# A nanobody against a bacterial acyltransferase

The starting design was a 119-residue nanobody set against helices and a loop of bacterial glycosyl-4,4'-diaponeurosporenoate acyltransferase.

Target sequence: MFSPESLVKWYFTPKPFEKDGKVYEQLGIKHLEKLVVMIGTHFNSTHYFLKDFSISSLTHYEMNTRFFESTHLKGFGALVVAAVIVSPLTREGAAIAIAGAGMNLALVALQRYNRSRIYSIYDRKGLDH

Starting nanobody: QVKLQESGGGLVQPGGSLRLSCASSVPVDEIFAMGWYRQAPGKQRELVAGIQSNGAITYADSVKGRFTISRDDAKNTVFLQMNSLTTEDTAVYYCNALDSNPNGDPEYWGQGTQVTVSS

Predicted structure:
């Protein structure tokens, strides 16, 4: 049965090709993550920090990945639209919008990478997610 | 299968320092998170410090500013530098790892190393 809740669960649930995050590691996602954490630490951000190694902390972390993924997906869409609108006006403006869209898409991939690793831990602990 | 080997515990006077080591049988930068828990007699086990594969570091409030966790990927080892020790730091310290890889257990514990701070 199709429903808003089942569609949201389907979207955020890692797909088979994403299992354990290996596909993203092959694309170099670990380098992006280290950079993002380094920048966040410089600004005292705790976006990618576990409080401890408990299931409760993993669940909080996993929920944060959904919020950040949604935010960056919106940024990706907005910048694609901006690139289309400005492309007949300025090549440099369109290029900047495309680069920004690419960065947002990479950050979406980062959230899915982290969620795939957390789901692997859940599955092996026998936890519902 | 991940194996964790702790070392560096012992007896030290208040104000002293110790450095704990946790050697891993697999690359430590591939393990989702590693860290140190401690358990004093009659108390629950608590996280002291943790380091994630992404480099993020977490400390318990009681050890901030005194303890430093670090990771040496070449040695496959996580370190805990413990400075300005007090009797409240007396506990068995356990290395712990959360592993997201599909083969093996998702969580590993070391055998523990005793840290005793007394005059």
């Amino acid at each position: 049965m199709f429903s808003p809740e089942s569609l949201v669960k389907w979207y955020f649930t890692p797909k088979p090709f994403e299992k354990d995050g290996k596909v993203y590691e092959q694309l170099g996602i670990k380098h992006l993550e280290k950079l993002v954490v380094m920048i966040g630490t410089h600004f005292n951000s705790t976006h990618y920090f576990l409080k401890d190694f408990s299931i409760s902390s993993l669940t909080h972390y996993e929920m944060n990945t959904r919020f950040f993924e949604s935010t960056h997906l919106k940024g990706f869409g907005a910048l694609v639209v901006a690139a289309v609108i400005v492309s007949p006006l300025t090549r440099e403006g369109a290029a900047i919008a495309i680069a920004g869209a690419g960065m947002n898409l990479a950050l979406v991939a980062l959230q899915r990478y982290n969620r795939s690793r957390i789901y692997s831990i859940y599955d092996r602990k026998g936890l519902d997610h | 299968q991940v194996k964790l080997q702790e070392s560096g515990g012992g007896l030290v006077q208040p104000g002293g320092s110790l450095r704990l080591s946790c050697a891993s049988s697999v690359p430590v930068d591939e393990i989702f998170a590693m860290g140190w828990y401690r358990q004093a007699p009659g108390k629950q086990r608590e996280l002291v410090a943790g380091i994630q594969s992404n480099g993020a570091i977490t400390y318990a409030d009681s050890v901030k500013g005194r303890f430093t966790i670090s990771r040496d990927d070449a040695k496959n080892t996580v370190f805990l530098q413990m400075n300005s020790l007090t009797t409240e730091d007396t506990a068995v310290y356990y290395c712990n790892a959360l592993d997201s890889n599909p083969n093996g257990d998702p969580e590993y514990w070391g055998q523990g190393t005793q840290v005793t701070v007394s005059s």

Residues are numbered sequentially along each chain, not by an antibody scheme. The binder's A33, Y37, L47 and L98 gathered around F53 in the target loop. CDR2 hydrogen-bonded to that loop's backbone at Y48 and L50, while CDR3 lay along a basic target helix bearing R117, R124 and K125.

All structures and binding effects described here came from computation, not measurement. Each step changed the best design so far, called the baseline.

## 1. G55K, P102S and D105E

Together, G55K, P102S and D105E left predicted affinity essentially unaltered. In CDR3, S102 hydrogen-bonded to target D20, where proline had only rested, and E105 gained a backbone hydrogen bond to target R124. In CDR2, K55 found no steady partner. The changes may have been individually neutral or may have offset one another, and none was kept.

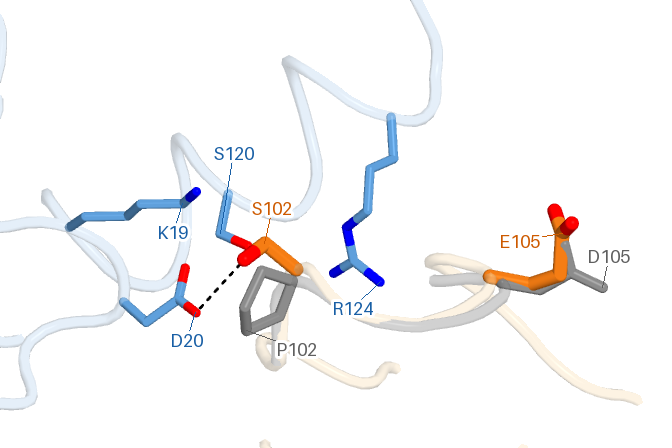
P102S and D105E near target D20 and R124, with old side chains in gray, new ones in orange and target residues in blue. These views use one predicted model apiece and draw its polar contacts as dashes; the text goes by what most predictions agree on, which may be fewer bonds.

## 2. G55D

The G55D variant was predicted to be a stronger binder than the baseline. Glycine at this CDR2 position had only grazed target V37, whereas aspartate lay against target K34. Binder N96 also came into contact with target F53. A carboxylate beside lysine plausibly helped in this setting, although no salt bridge was seen. G55D was carried forward.

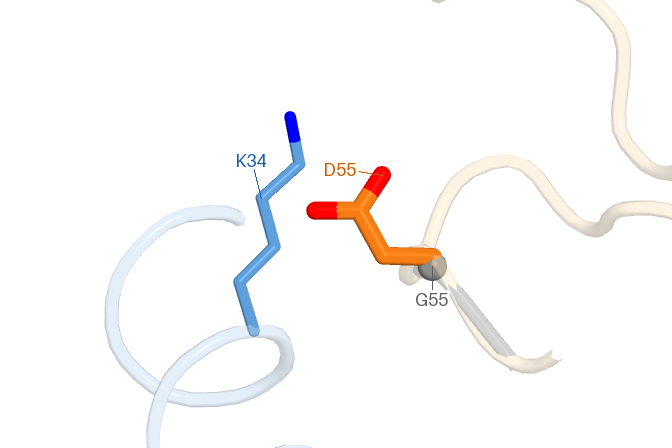
G55D beside target K34.

## 3. I57G, S100N and P102L

The computed effect of I57G, S100N and P102L on affinity was detrimental. Position 57 in CDR2 stayed marginal to the interface. In CDR3, N100 gained hydrogen bonds to target D20 and R117 but lost serine's backbone bond to target S120, and L102 made a backbone bond to target R124. Elsewhere, the binder's L47, N54 and D55 lost contacts. No single change could be blamed, and the baseline stood.

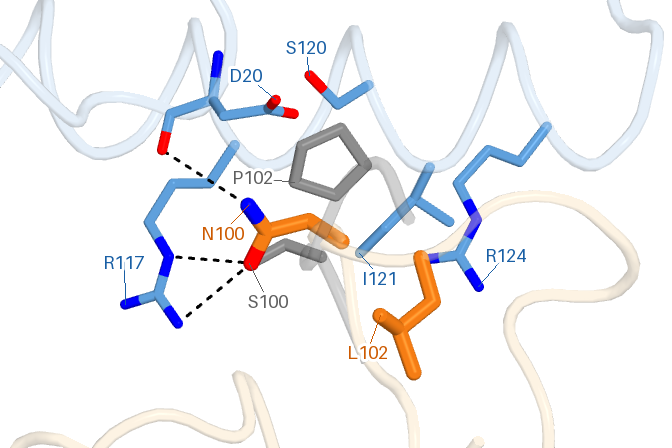
S100N and P102L among target D20, R117, S120 and R124.

## 4. D55P, S100T and P106R

With D55P, S100T and P106R, binding was expected to be far looser. P55 drew away from target K34, and T100 lacked the backbone bond to target S120. R106 put a positive charge near target K125, whose salt bridge with binder E107 disappeared. Repulsion from the basic helix was a likely contributor, though it was not tested alone. The set was discarded.

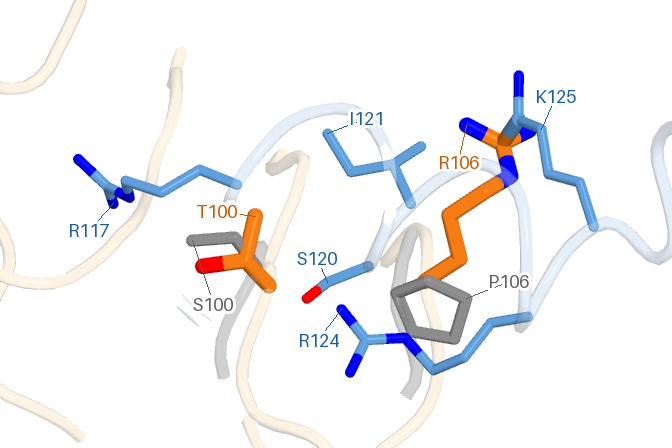
S100T and P106R along target R117, S120, I121, R124 and K125.

## 5. A33I

Judged against the baseline, the A33I variant had a looser modelled hold. The larger CDR1 side chain still touched target F53 and also reached target L50, but its neighbors gave ground. Binder F32 left target L50, N96 left target F53, and Y37 lost its hydrogen bond to that residue's backbone. The branched isoleucine probably crowded the site, and alanine was retained.

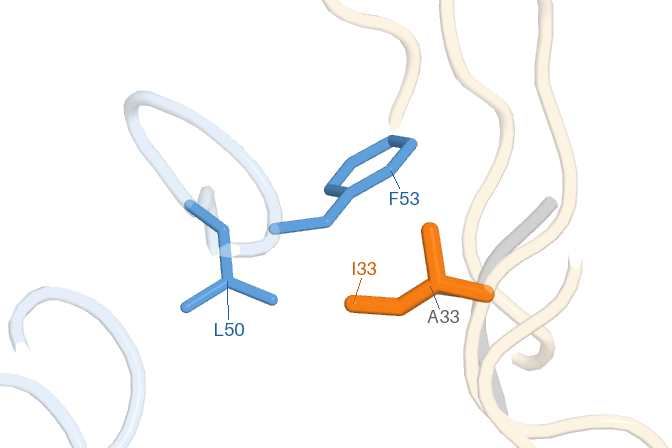
A33I beside target L50 and F53.

## 6. D105E

On its own, D105E improved predicted binding. The aspartate had scarcely reached target R124, while glutamate made a backbone hydrogen bond to it, as in step 1. Binder S100 gave up contacts with target I121 and R124. Because the charge was unchanged, the benefit may have come from how CDR3 settled against the helix. D105E joined the baseline.

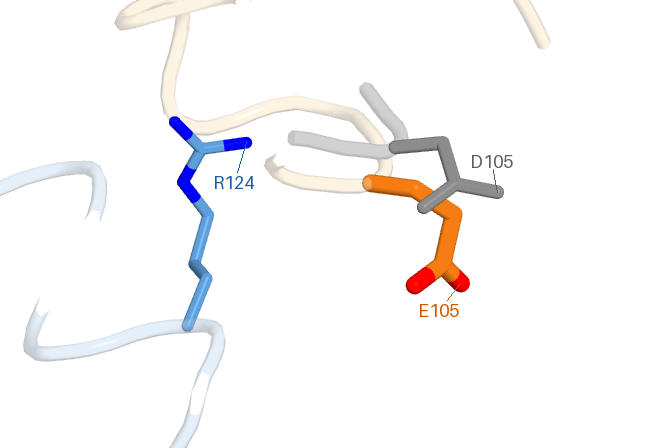
D105E beside target R124.

## 7. I31V, F32L and S53D

Predicted affinity improved with I31V, F32L and S53D. In CDR2, serine's hydrogen bond to target R117 gave way to salt bridges from D53 to target K30 and R117. In CDR1, position 31 remained peripheral, and L32 kept phenylalanine's contact with target R117 but not those with L50, I118 and I121. Binder S100 regained the contacts lost in step 6. Charge pairing was an attractive explanation, but the gain belonged to the group, and all three changes were kept.

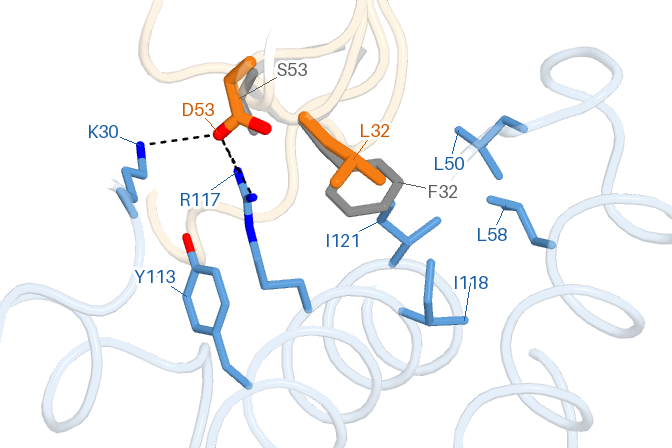
F32L and S53D with target residues including K30, L50, R117 and I121.

## 8. D55G

The reversion D55G gave a binder predicted to be about as effective as the baseline. Contact with target K34 was lost, but binder R71 also no longer sat near that like-charged lysine. These effects may have balanced, or the aspartate may have mattered less once D53 supplied negative charge nearby. D55 stayed in the baseline.

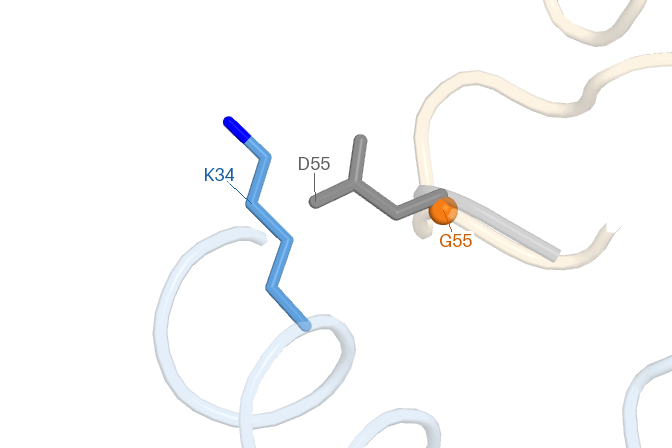
D55G beside target K34.

## 9. P102T

No appreciable effect on affinity was expected from P102T. Threonine preserved proline's contact with target D20, added hydrogen bonds to it and reached target K19, while binder S100 slipped off target I121. As with serine in step 1, new bonds here brought no net gain, perhaps because they merely replaced bonds to water. Proline remained.

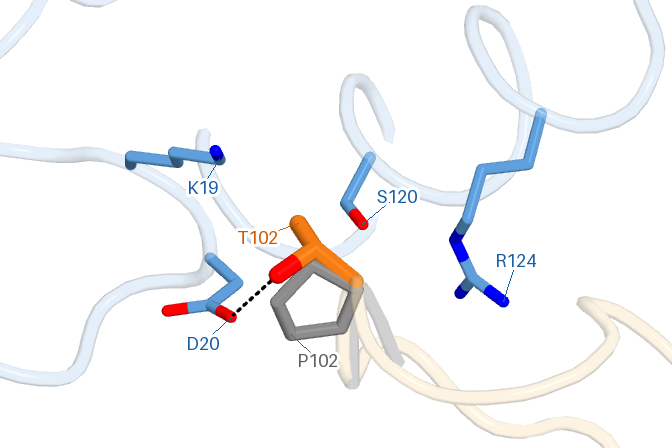
P102T near target K19, D20, S120 and R124.

## 10. S100I

The S100I variant was computed to bind more loosely than the baseline. Isoleucine still lay against target R117 and I121, but lost serine's hydrogen bond to R117 and its backbone bonds to target S120 and R124. This CDR3 position seemed to suit a small polar residue that let the main chain approach the helix. Serine was retained.

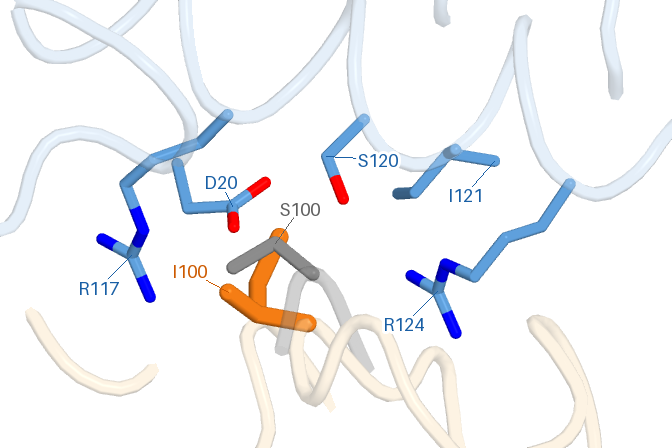
S100I among target R117, S120, I121 and R124.

## 11. A33S

A33S made the predicted hold on the target far looser. Serine still touched target F53, and binder Q52 now did too, but binder Y37 no longer nestled against it. Q52 also left target F49, and binder L98 left target L58. A hydroxyl may have been poorly accommodated in this nonpolar cluster, though the contact shifts only partly explained so large a loss. The change was dropped.

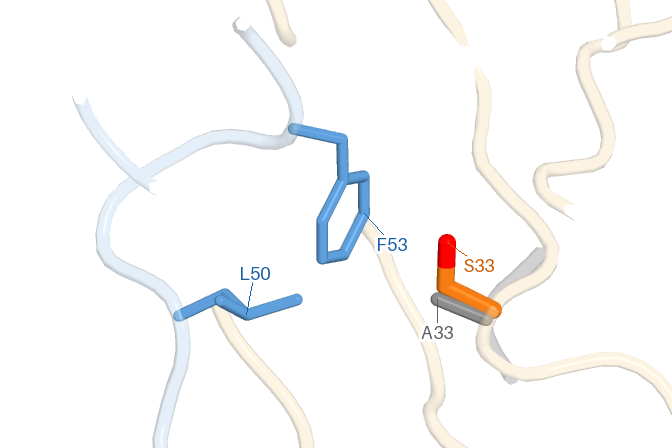
A33S beside target L50 and F53.

## 12. N54Y

N54Y greatly weakened predicted binding. Asparagine had tied CDR2 to target E33 and the backbone of target Y48 through hydrogen bonds. Tyrosine made neither bond and leaned on target K34 and V37, while binder D55 lost its contact with K34. The ring apparently could not replace a compact amide bridging helix and loop, so N54 stayed.

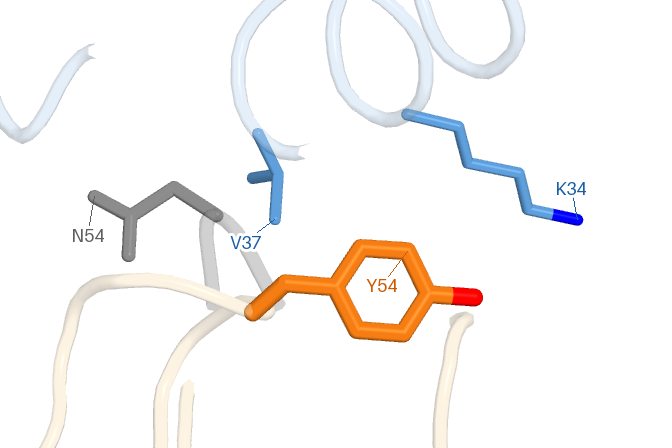
N54Y near target K34 and V37, with the old binder laid onto the new pose.

## 13. A33M, N54L and G104Y

Computed affinity was severely compromised by A33M, N54L and G104Y. The variant could not be placed reliably on the target, so its contacts offered no explanation. The original residues had engaged target F53, E33 and R124, respectively, and other substitutions at 33 and 54 had already fared poorly. The baseline was unchanged.

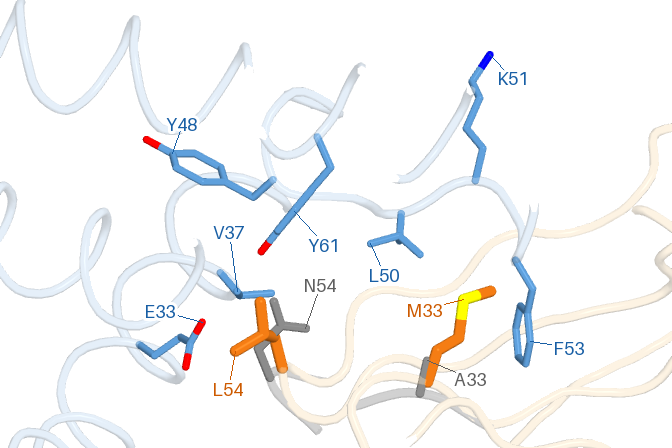
N54L and A33M with target residues including E33, V37, Y48 and F53.

## 14. G35D

The predicted effect of G35D was strongly detrimental. Both residues at this CDR1 position only brushed target F53, so direct contacts explained little. Binder N54 lost its bond to the target Y48 backbone, and binder D53 came near the like-charged target E33. One possible cost was burying a carboxylate beside the nonpolar cluster. Glycine was kept.

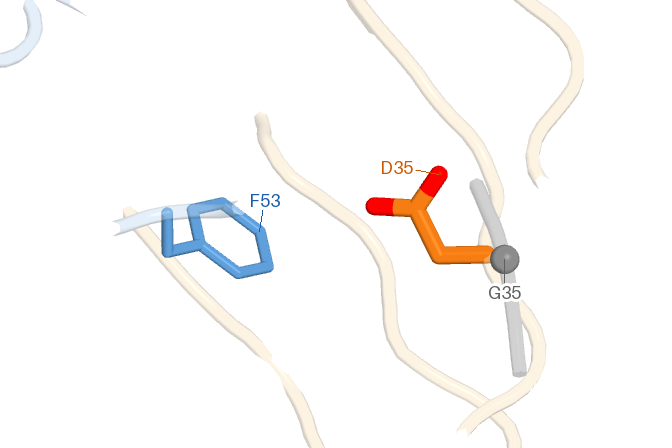
G35D near target F53.

## 15. G35D, D53E and N96D

Combining G35D, D53E and N96D gave far looser modelled binding. E53 preserved the salt bridges to target K30 and R117. D35 and D96 both lay against target F53, while the framework residue Y37 lost its hydrogen bond and packing there. Acids around an aromatic ring were the likely problem, consistent with step 14, but the separate effects of D53E and N96D remained unknown. None was adopted.

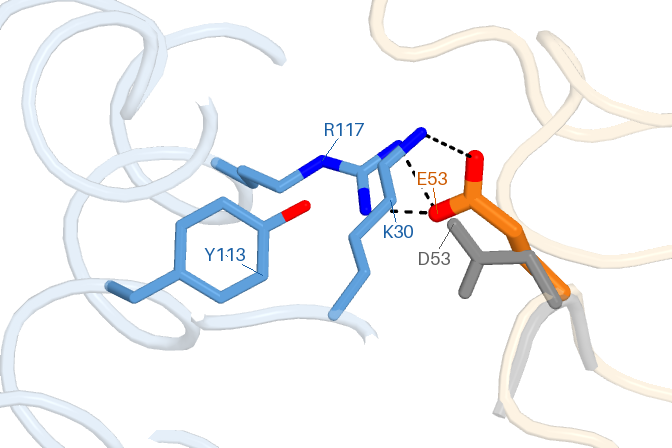
D53E with target K30, Y113 and R117.

## What the target wants from a binder

The best design carried I31V, F32L, S53D, G55D and D105E. It was predicted to bind far better than the starting nanobody, with a confidently modelled interface.

Final sequence: QVKLQESGGGLVQPGGSLRLSCASSVPVDEVLAMGWYRQAPGKQRELVAGIQDNDAITYADSVKGRFTISRDDAKNTVFLQMNSLTTEDTAVYYCNALDSNPNGEPEYWGQGTQVTVSS

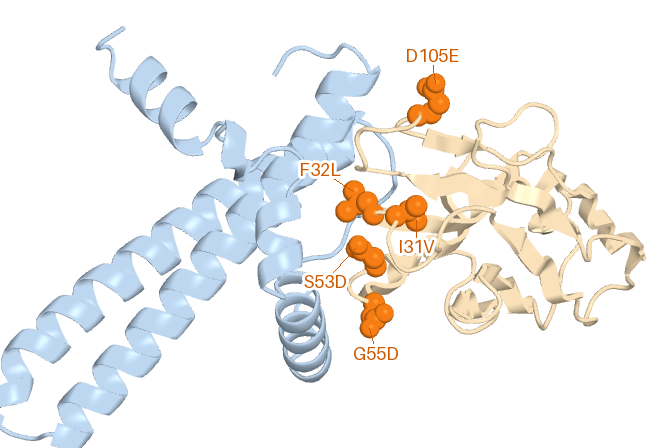
The final complex, with the target in pale blue, the binder in pale orange and side chains that differ from the start as orange spheres.

The predictions favored a snug, uncharged seat for target F53, formed by binder A33, Y37, L47, N96 and L98, with G35 nearby. Alanine at 33 outperformed both a larger and a more polar residue. Compact hydrogen-bonding side chains were preferred at two other binder sites: asparagine at 54, facing target E33 and Y48, and serine at 100, facing the basic helix.

Near the target's lysines and arginines, the favored designs carried acids. Binder D53 paired with target K30 and R117, E107 paired with target K125, and E105 made a backbone bond to target R124. Binder positions 55 and 102 were more permissive in the final design, accepting glycine and threonine, respectively.

The predictions argued against acids beside target F53, bulky replacements at binder positions 33, 54 and 100, and, less certainly, positive charge near target K125.